The target is the MIF-like protein mif-2 from Strongyloidea, named by orthology to a C. elegans protein.

Target sequence, possibly a single domain: MNKPKSRILIEVYAGQRMTHGGSRNPVVAFKIESIGSLSAEDNIRHTEKITHLCQEVFHVPKDKVVISYFDMKPIHVGFNGTTVAAATL

Starting nanobody, numbered sequentially along the chain: QVQLQESGGGLVQAGGSLRLSCAASGRISILIFMAWFRQTPGKEREFVAAIFWSRGSPLYADSVKGRLTISRGNAKNTVSLQMNVLKPDDTAVYYCAADVFEDGDFDLYWGQGTQVTVSS

A model of the two together, with the target as the first chain:
């Protein structure tokens, strides 16, 4: 029996060099919603990888990268007219 | 694995325009961004522009701001770079890159590059 695929949503909000008056507003913000794969240890690893990628590739300093994690239960996600929980029974 | 194919490079006179395109193919779970980099001989690869896939949010290097426009293409997993008012300094090999998230990992893929030459 195959496990159902995780429901993962990754939204990225990127700004053009938007630091006004020494503001700490993020240049890149991630919103990650997933059923699973967002344990405390997972999120440390994700944050390290995403922050490193932004620094190496885009030259965005780490204090300008913000990530919000939302660990969802199957009952909290609706898709295709039902909840994920109901579809996997 | 993800493969990237660039197209649209070539020779153009200064002040002219080119449109680069890149298509990502293969097994793509969640596309995070596609981007353009460029490299001249003897120099490090330079970030040009990126577009984050979830909302189509662009990010530009200061050196190209206002002249180059990155956008998602009409075809699936395709990015375009509109290059206007080209200068000889824009001469470089342009590389497409894509970042993909699958099974808790971020992986960065690179294309083979396409030559852009801007003559005086």
């Amino acid at each position: 029996m195959n496990k159902p695929k995780s429901r993962i949503l990754i939204e990225v909000y990127a700004g053009q060099r938007m630091t006004h008056g020494g503001s700490r507003n993020p240049v890149v913000a991630f919103k990650i919603e997933s059923i699973g794969s967002l344990s405390a240890e997972d999120n440390i690893r994700h944050t390290e990888k995403i922050t490193h990628l932004c620094q190496e590739v885009f030259h965005v300093p780490k204090d300008k990268v913000v990530i919000s994690y939302f660990d969802m239960k199957p009952i909290h996600v609706g898709f295709n007219g039902t909840t994920v929980a109901a579809a996997t029974l | 694995q993800v493969q990237l194919q660039e197209s649209g490079g070539g020779l153009v006179q200064a002040g002219g325009s080119l449109r680069l395109s890149c298509a990502a193919s293969g097994r793509i779970s969640i596309l995070i961004f596609m981007a353009w980099f460029r490299q001249t001989p003897g120099k490090e690869r330079e970030f040009v522009a990126a577009i984050f896939w979830s909302r189509g949010s662009p990010l530009y290097a200061d050196s190209v701001k206002g002249r180059l426009t990155i956008s998602r293409g009409n075809a699936k997993n395709t990015v375009s770079l509109q290059m206007n008012v080209l200068k000889p300094d824009d001469t470089a090999v342009y590389y497409c890159a894509a970042d993909v998230f699958e099974d808790g990992d971020f992986d960065l893929y690179w294309g083979q590059g396409t030559q852009v030459t801007v003559s005086s």

Every structure and binding outcome here comes from computation, not experiment.

In the first trial, D99→W is predicted to strengthen binding to the target. The aspartate, in the binder's CDR3, only grazes target L53, whereas tryptophan lies against both I50 and L53. A large nonpolar ring probably suits this greasy helix face better than a charge does. This design becomes the running best.

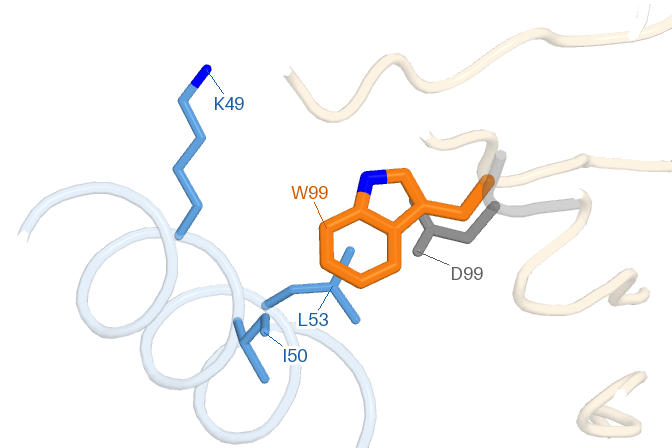
D99→W beside target K49, I50 and L53, with the old side chain gray, the new one orange and target residues blue, as in the other close-ups. Only one of the repeated predictions is pictured each time, with dashes for its possible hydrogen bonds; a bond that most other predictions lack is treated as absent in the text.

The model suggests that D105→F + F106→P leaves affinity far lower than before. In the running best, these CDR3 residues hold a target helix: D105 forms salt bridges with R45 and K49, and F106 rests against H46, K49 and I50. The variant gives up both the charge and the ring at 106, and cannot be placed reliably on the target. The blame cannot be divided, and both edits are dropped.

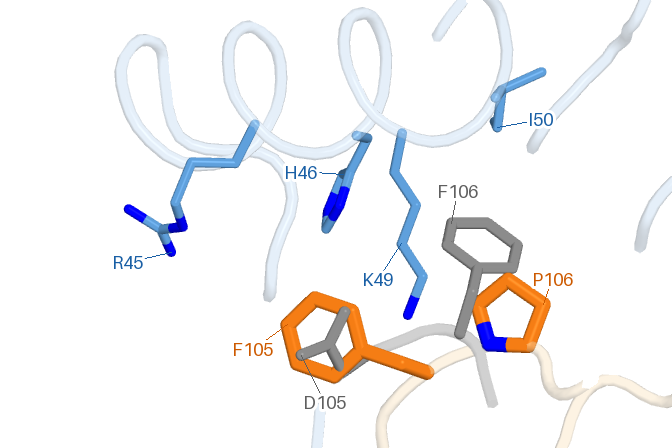
D105→F + F106→P near target R45, H46, K49 and I50.

The computed verdict on A50→P is greatly reduced binding. The alanine, at the start of CDR2, touches target F58, and with proline no dependable complex emerges. Proline lacks a backbone NH and may distort the strand supporting the loop, so alanine stays.

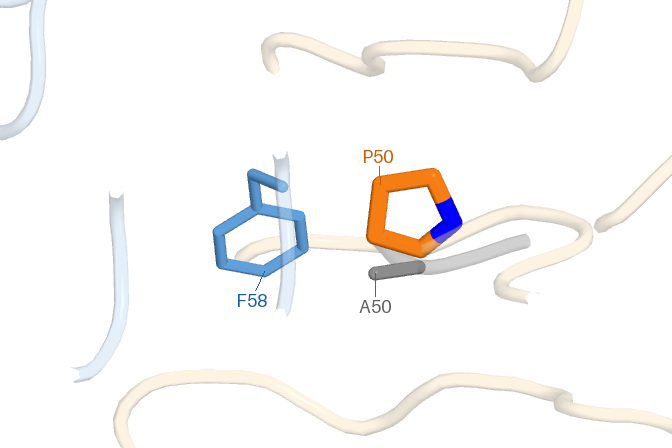
A50→P next to target F58.

S57→A leaves predicted binding essentially unchanged. This CDR2 serine only brushes target V12 and A14, and alanine only brushes A14. The hydroxyl seems to contribute little, and the running best keeps its serine.

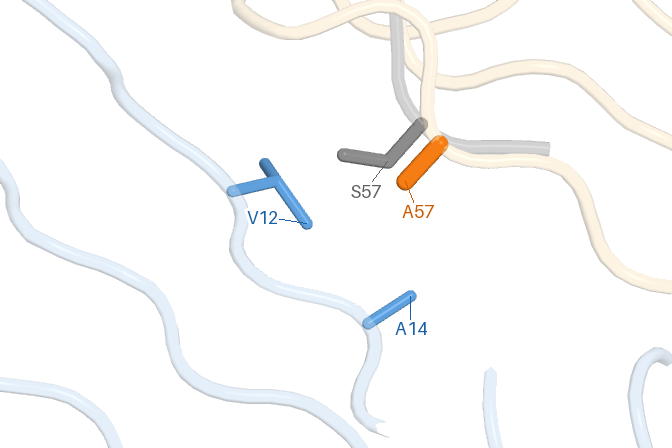
S57→A near target V12 and A14.

The model suggests that S57→D leaves affinity higher than before. Where serine makes glancing contact, aspartate sits against target A14 and hydrogen-bonds to its backbone. A carboxylate is a good acceptor for a backbone NH, which may explain the gain. D57 joins the running best.

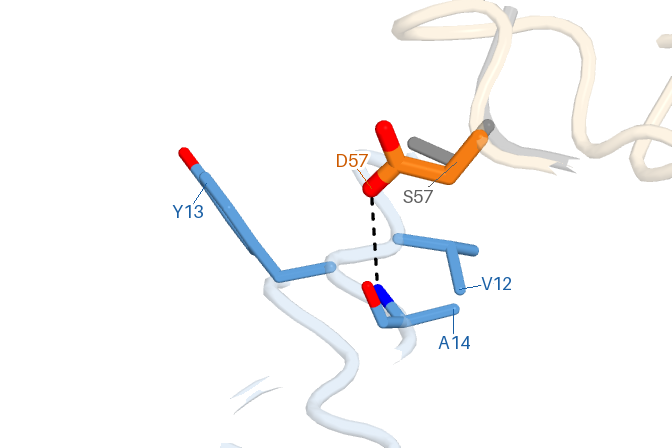
S57→D alongside target V12, Y13 and A14.

For S54→W + R55→I, the computed verdict is sharply reduced binding. In CDR2, S54 touches target E11 and hydrogen-bonds to the V12 backbone, while R55 leans on Y13. The variant has no trustworthy bound arrangement. Tryptophan may be too bulky so near the target strand, but either edit could be responsible, and neither is kept.

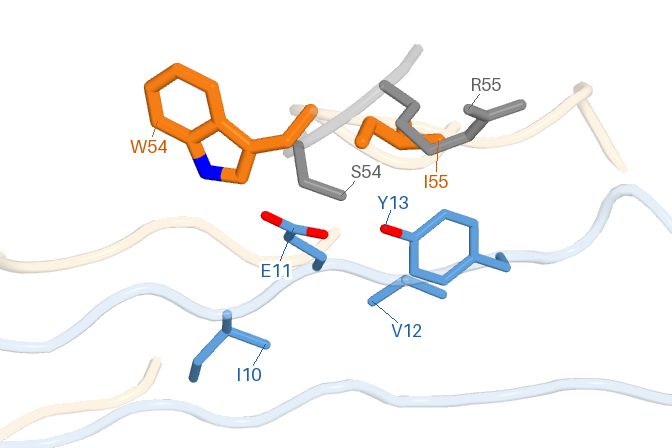
S54→W + R55→I along target I10, E11, V12 and Y13.

D57→N is predicted to weaken binding. Asparagine is about the size of aspartate but neutral, and it bonds to the backbone of target V12 while losing the contact and bond with A14. Not just any backbone bond will do, it seems, and D57 remains.

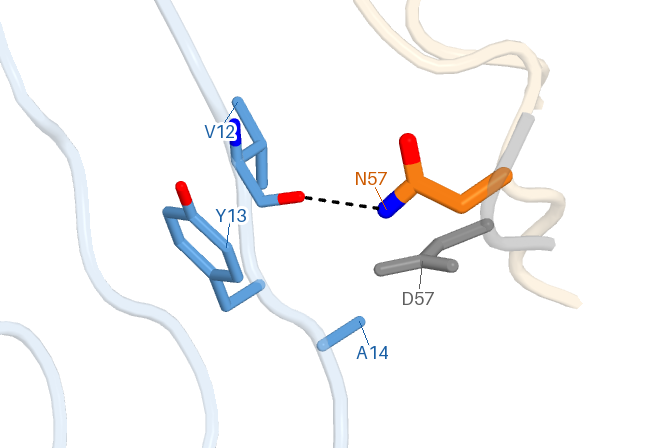
D57→N beside target V12, Y13 and A14.

According to the model, I30→Y + G104→N leaves affinity higher than before. In CDR1, isoleucine reaches only target I8, while tyrosine spans I8, L9 and I10 and bonds to the I10 backbone. In CDR3, asparagine preserves glycine's backbone bond to target R45, touches S37 and adds hydrogen bonds to D42 and H46. Binder F106 also gains contact with target K49. A ring on a nonpolar strand and an amide among polar residues are both plausible contributors, and the pair enters the running best.

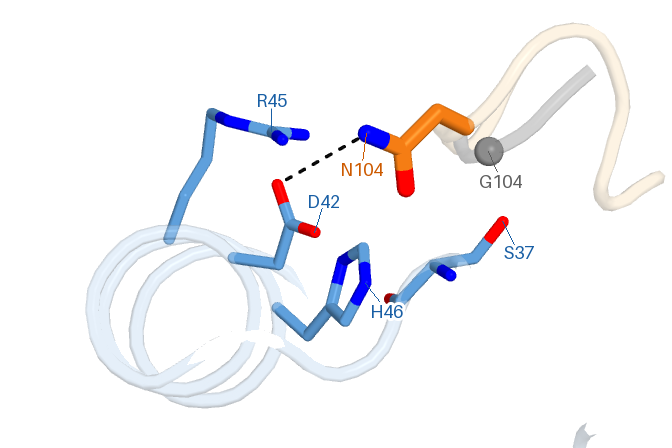
G104→N among target S37, D42, R45 and H46.

The predicted verdict on R55→V is reduced binding. Valine still touches target Y13, and binder D57 even gains a salt bridge with target R17, so the contacts do not explain the loss. Arginine is retained.

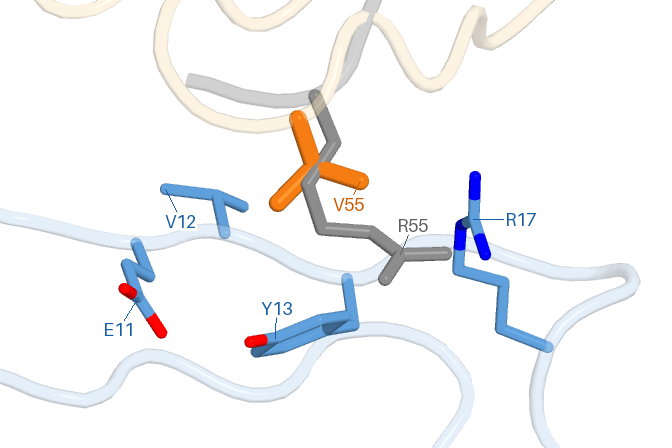
R55→V near target E11, V12, Y13 and R17.

F52→M + D105→Q weakens modelled binding. The CDR2 phenylalanine contacts target V12, A14 and F58, but methionine keeps only V12. Glutamine gives up the salt bridge to target K49 and merely skims R45. Other contacts shift, with binder A50 leaving target F58 and binder F37 reaching it. The lost ring, the lost charge or both may be the cause, and the running best stands.

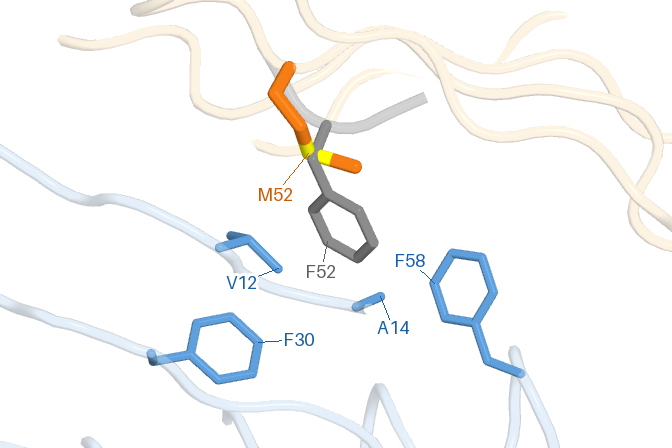
F52→M with target V12, A14, F30 and F58.

The model suggests that D57→F leaves affinity lower than before. Phenylalanine touches target A14, but its ring cannot replace the bond to that residue's backbone. Binder F52 also shifts from target A14 to F30, and binder S54 moves its bond from V12 to I10. As with asparagine, losing the A14 bond appears costly, so aspartate stays.

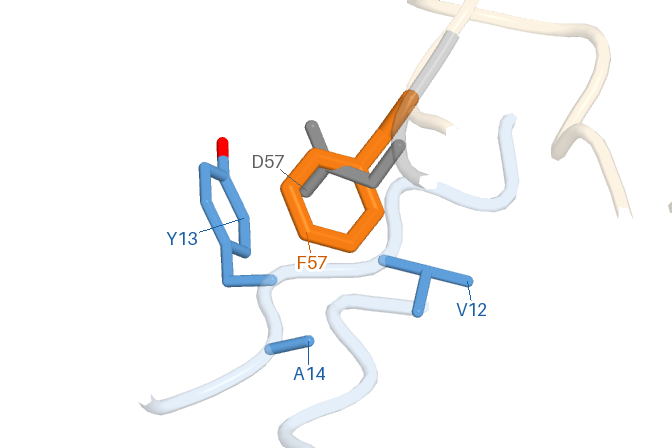
D57→F beside target V12, Y13 and A14.

The computed verdict on L59→G is greatly reduced binding. This CDR2 leucine bridges target A14 and F58, whereas glycine makes no lasting contact. Binder F52 and D57 lose their hold on A14 too, suggesting that the leucine both fills a nonpolar space and steadies its neighbors. The edit is discarded.

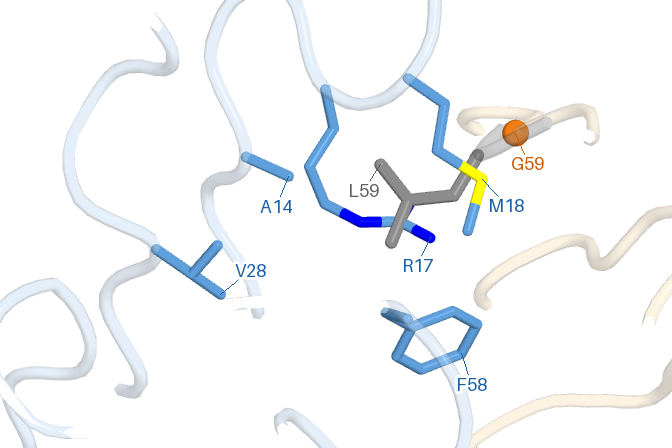
L59→G amid target A14, R17, M18, V28 and F58.

Y30→F leaves predicted binding about the same. The binder's ring still covers target I8, L9 and I10, although the hydrogen bond to I10 disappears. That bond therefore seems dispensable, and any benefit at this position probably comes from the ring. The running best keeps Y30.

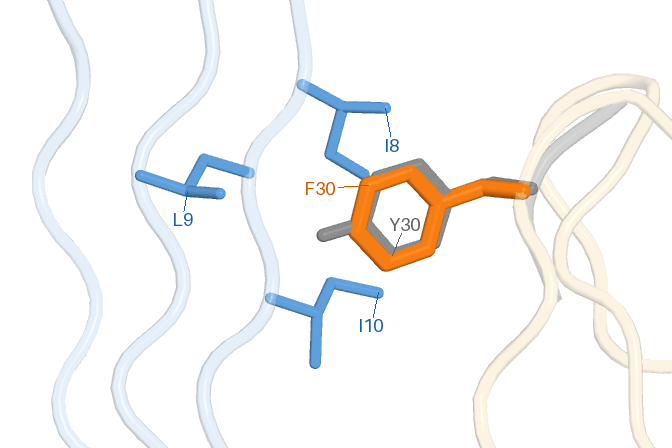
Y30→F against target I8, L9 and I10.

The model suggests that S29→P + P58→T leaves affinity higher than before. Position 29, in CDR1, has no persistent target contact as either residue, and in CDR2 threonine loses proline's faint touch on target A14. The contacts do not account for the gain, though moving prolines could alter loop shape or stiffness. Both edits are carried forward.

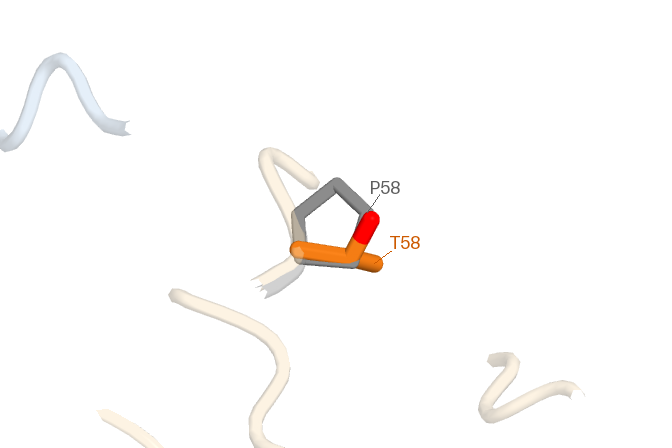
P58→T, with no target residue close enough to be drawn.

For W99→L, the predicted verdict is reduced binding. The tryptophan by now reaches target F30 as well as I50 and L53, and leucine retains only L53. Binder N104 and F106 lose contact with target S37 and K49 respectively, though they sit in a loop that gains contacts with R45 and I10. Since aspartate also fares worse than tryptophan, the site seems to need breadth as well as nonpolar character. W99 stays.

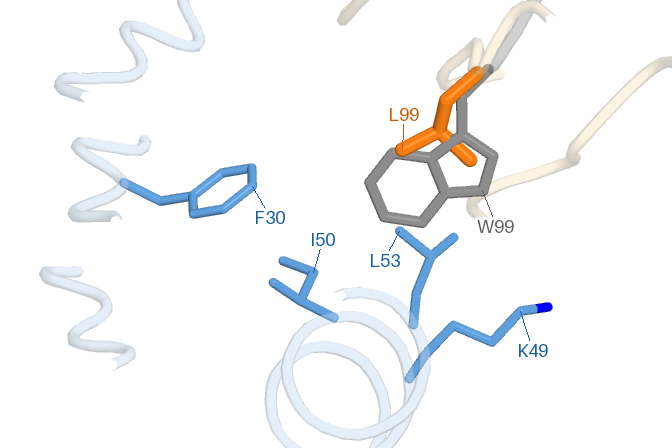
W99→L near target F30, K49, I50 and L53.

F33→A + F101→Y is predicted to weaken binding. In CDR1, F33 lies against target L53 and F58, while alanine hardly reaches F58. In CDR3, tyrosine keeps target I8 and I10 but loses H46. Binder W99 picks up target C54 and F58, perhaps by moving into the vacated space. Removing the ring at 33 is a plausible cause, but it is not tested alone, and both edits are dropped.

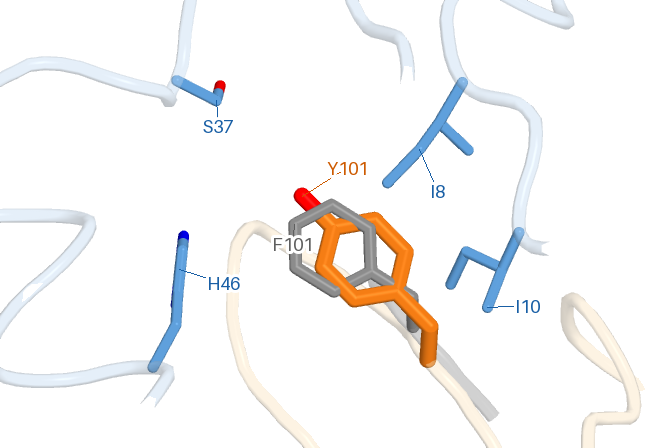
F101→Y with target I8, I10, S37 and H46.

In the model, F52→P leaves affinity far lower than before. Like methionine, proline keeps target V12 but loses A14 and F58. The loop's bonding also changes: binder S54 switches to the target I10 backbone, and binder R55 pairs its backbone with that of V12. Proline probably reshapes CDR2 as well as removing the ring, and F52 is kept.

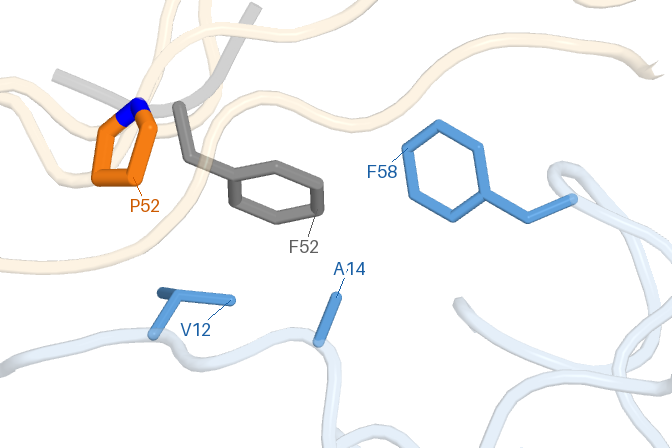
F52→P near target V12, A14 and F58.

The computed verdict on D57→S + N104→G is reduced binding. Serine touches target A14 but bonds to the V12 backbone instead. Glycine keeps the backbone bond to target R45 and loses S37, D42 and H46, while binder D105 regains a salt bridge with R45. Serine has already fared worse than aspartate on its own, so this result cannot establish the value of N104. Neither reversion is adopted.

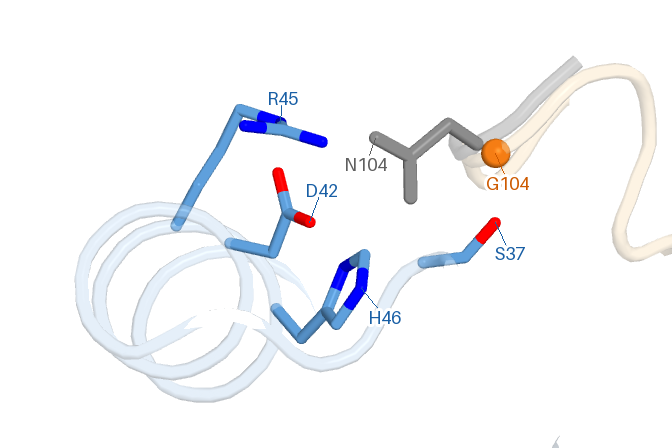
N104→G among target S37, D42, R45 and H46.

The best design overall carries S29→P + I30→Y + S57→D + P58→T + D99→W + G104→N. It is predicted to bind far better than the starting nanobody, with a confidently modelled interface.

Final sequence: QVQLQESGGGLVQAGGSLRLSCAASGRIPYLIFMAWFRQTPGKEREFVAAIFWSRGDTLYADSVKGRLTISRGNAKNTVSLQMNVLKPDDTAVYYCAAWVFEDNDFDLYWGQGTQVTVSS

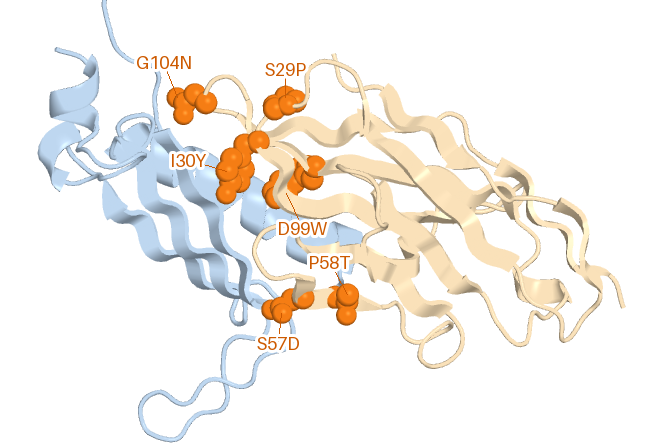
The whole final complex, with the target pale blue, the binder pale orange and side chains that differ from the start shown as orange spheres.

Against this target, the predictions favor broad nonpolar coverage. Binder position 99 does best with tryptophan over target F30, I50 and L53, and position 30 accepts tyrosine or phenylalanine along target I8 to I10. Binder F52 and L59 appear to anchor CDR2 at target A14 and F58, and A50 supplies a small side chain beside F58. Binder F33, F101 and F106 add aromatic contacts, though they are changed only in paired edits.

Around this core, the predictions favor well-placed polar groups: aspartate at binder position 57 for the target A14 backbone, and arginine over valine at 55 beside target Y13. With less certainty, they support binder S54 at the target V12 backbone, N104 at target D42 and H46, and D105 opposite target K49. The binder's P29 and T58 help as a pair without steady target contact. The changes to avoid are proline at binder positions 50 or 52, glycine at 59, a smaller side chain at 99, and loss of the aspartate at 57.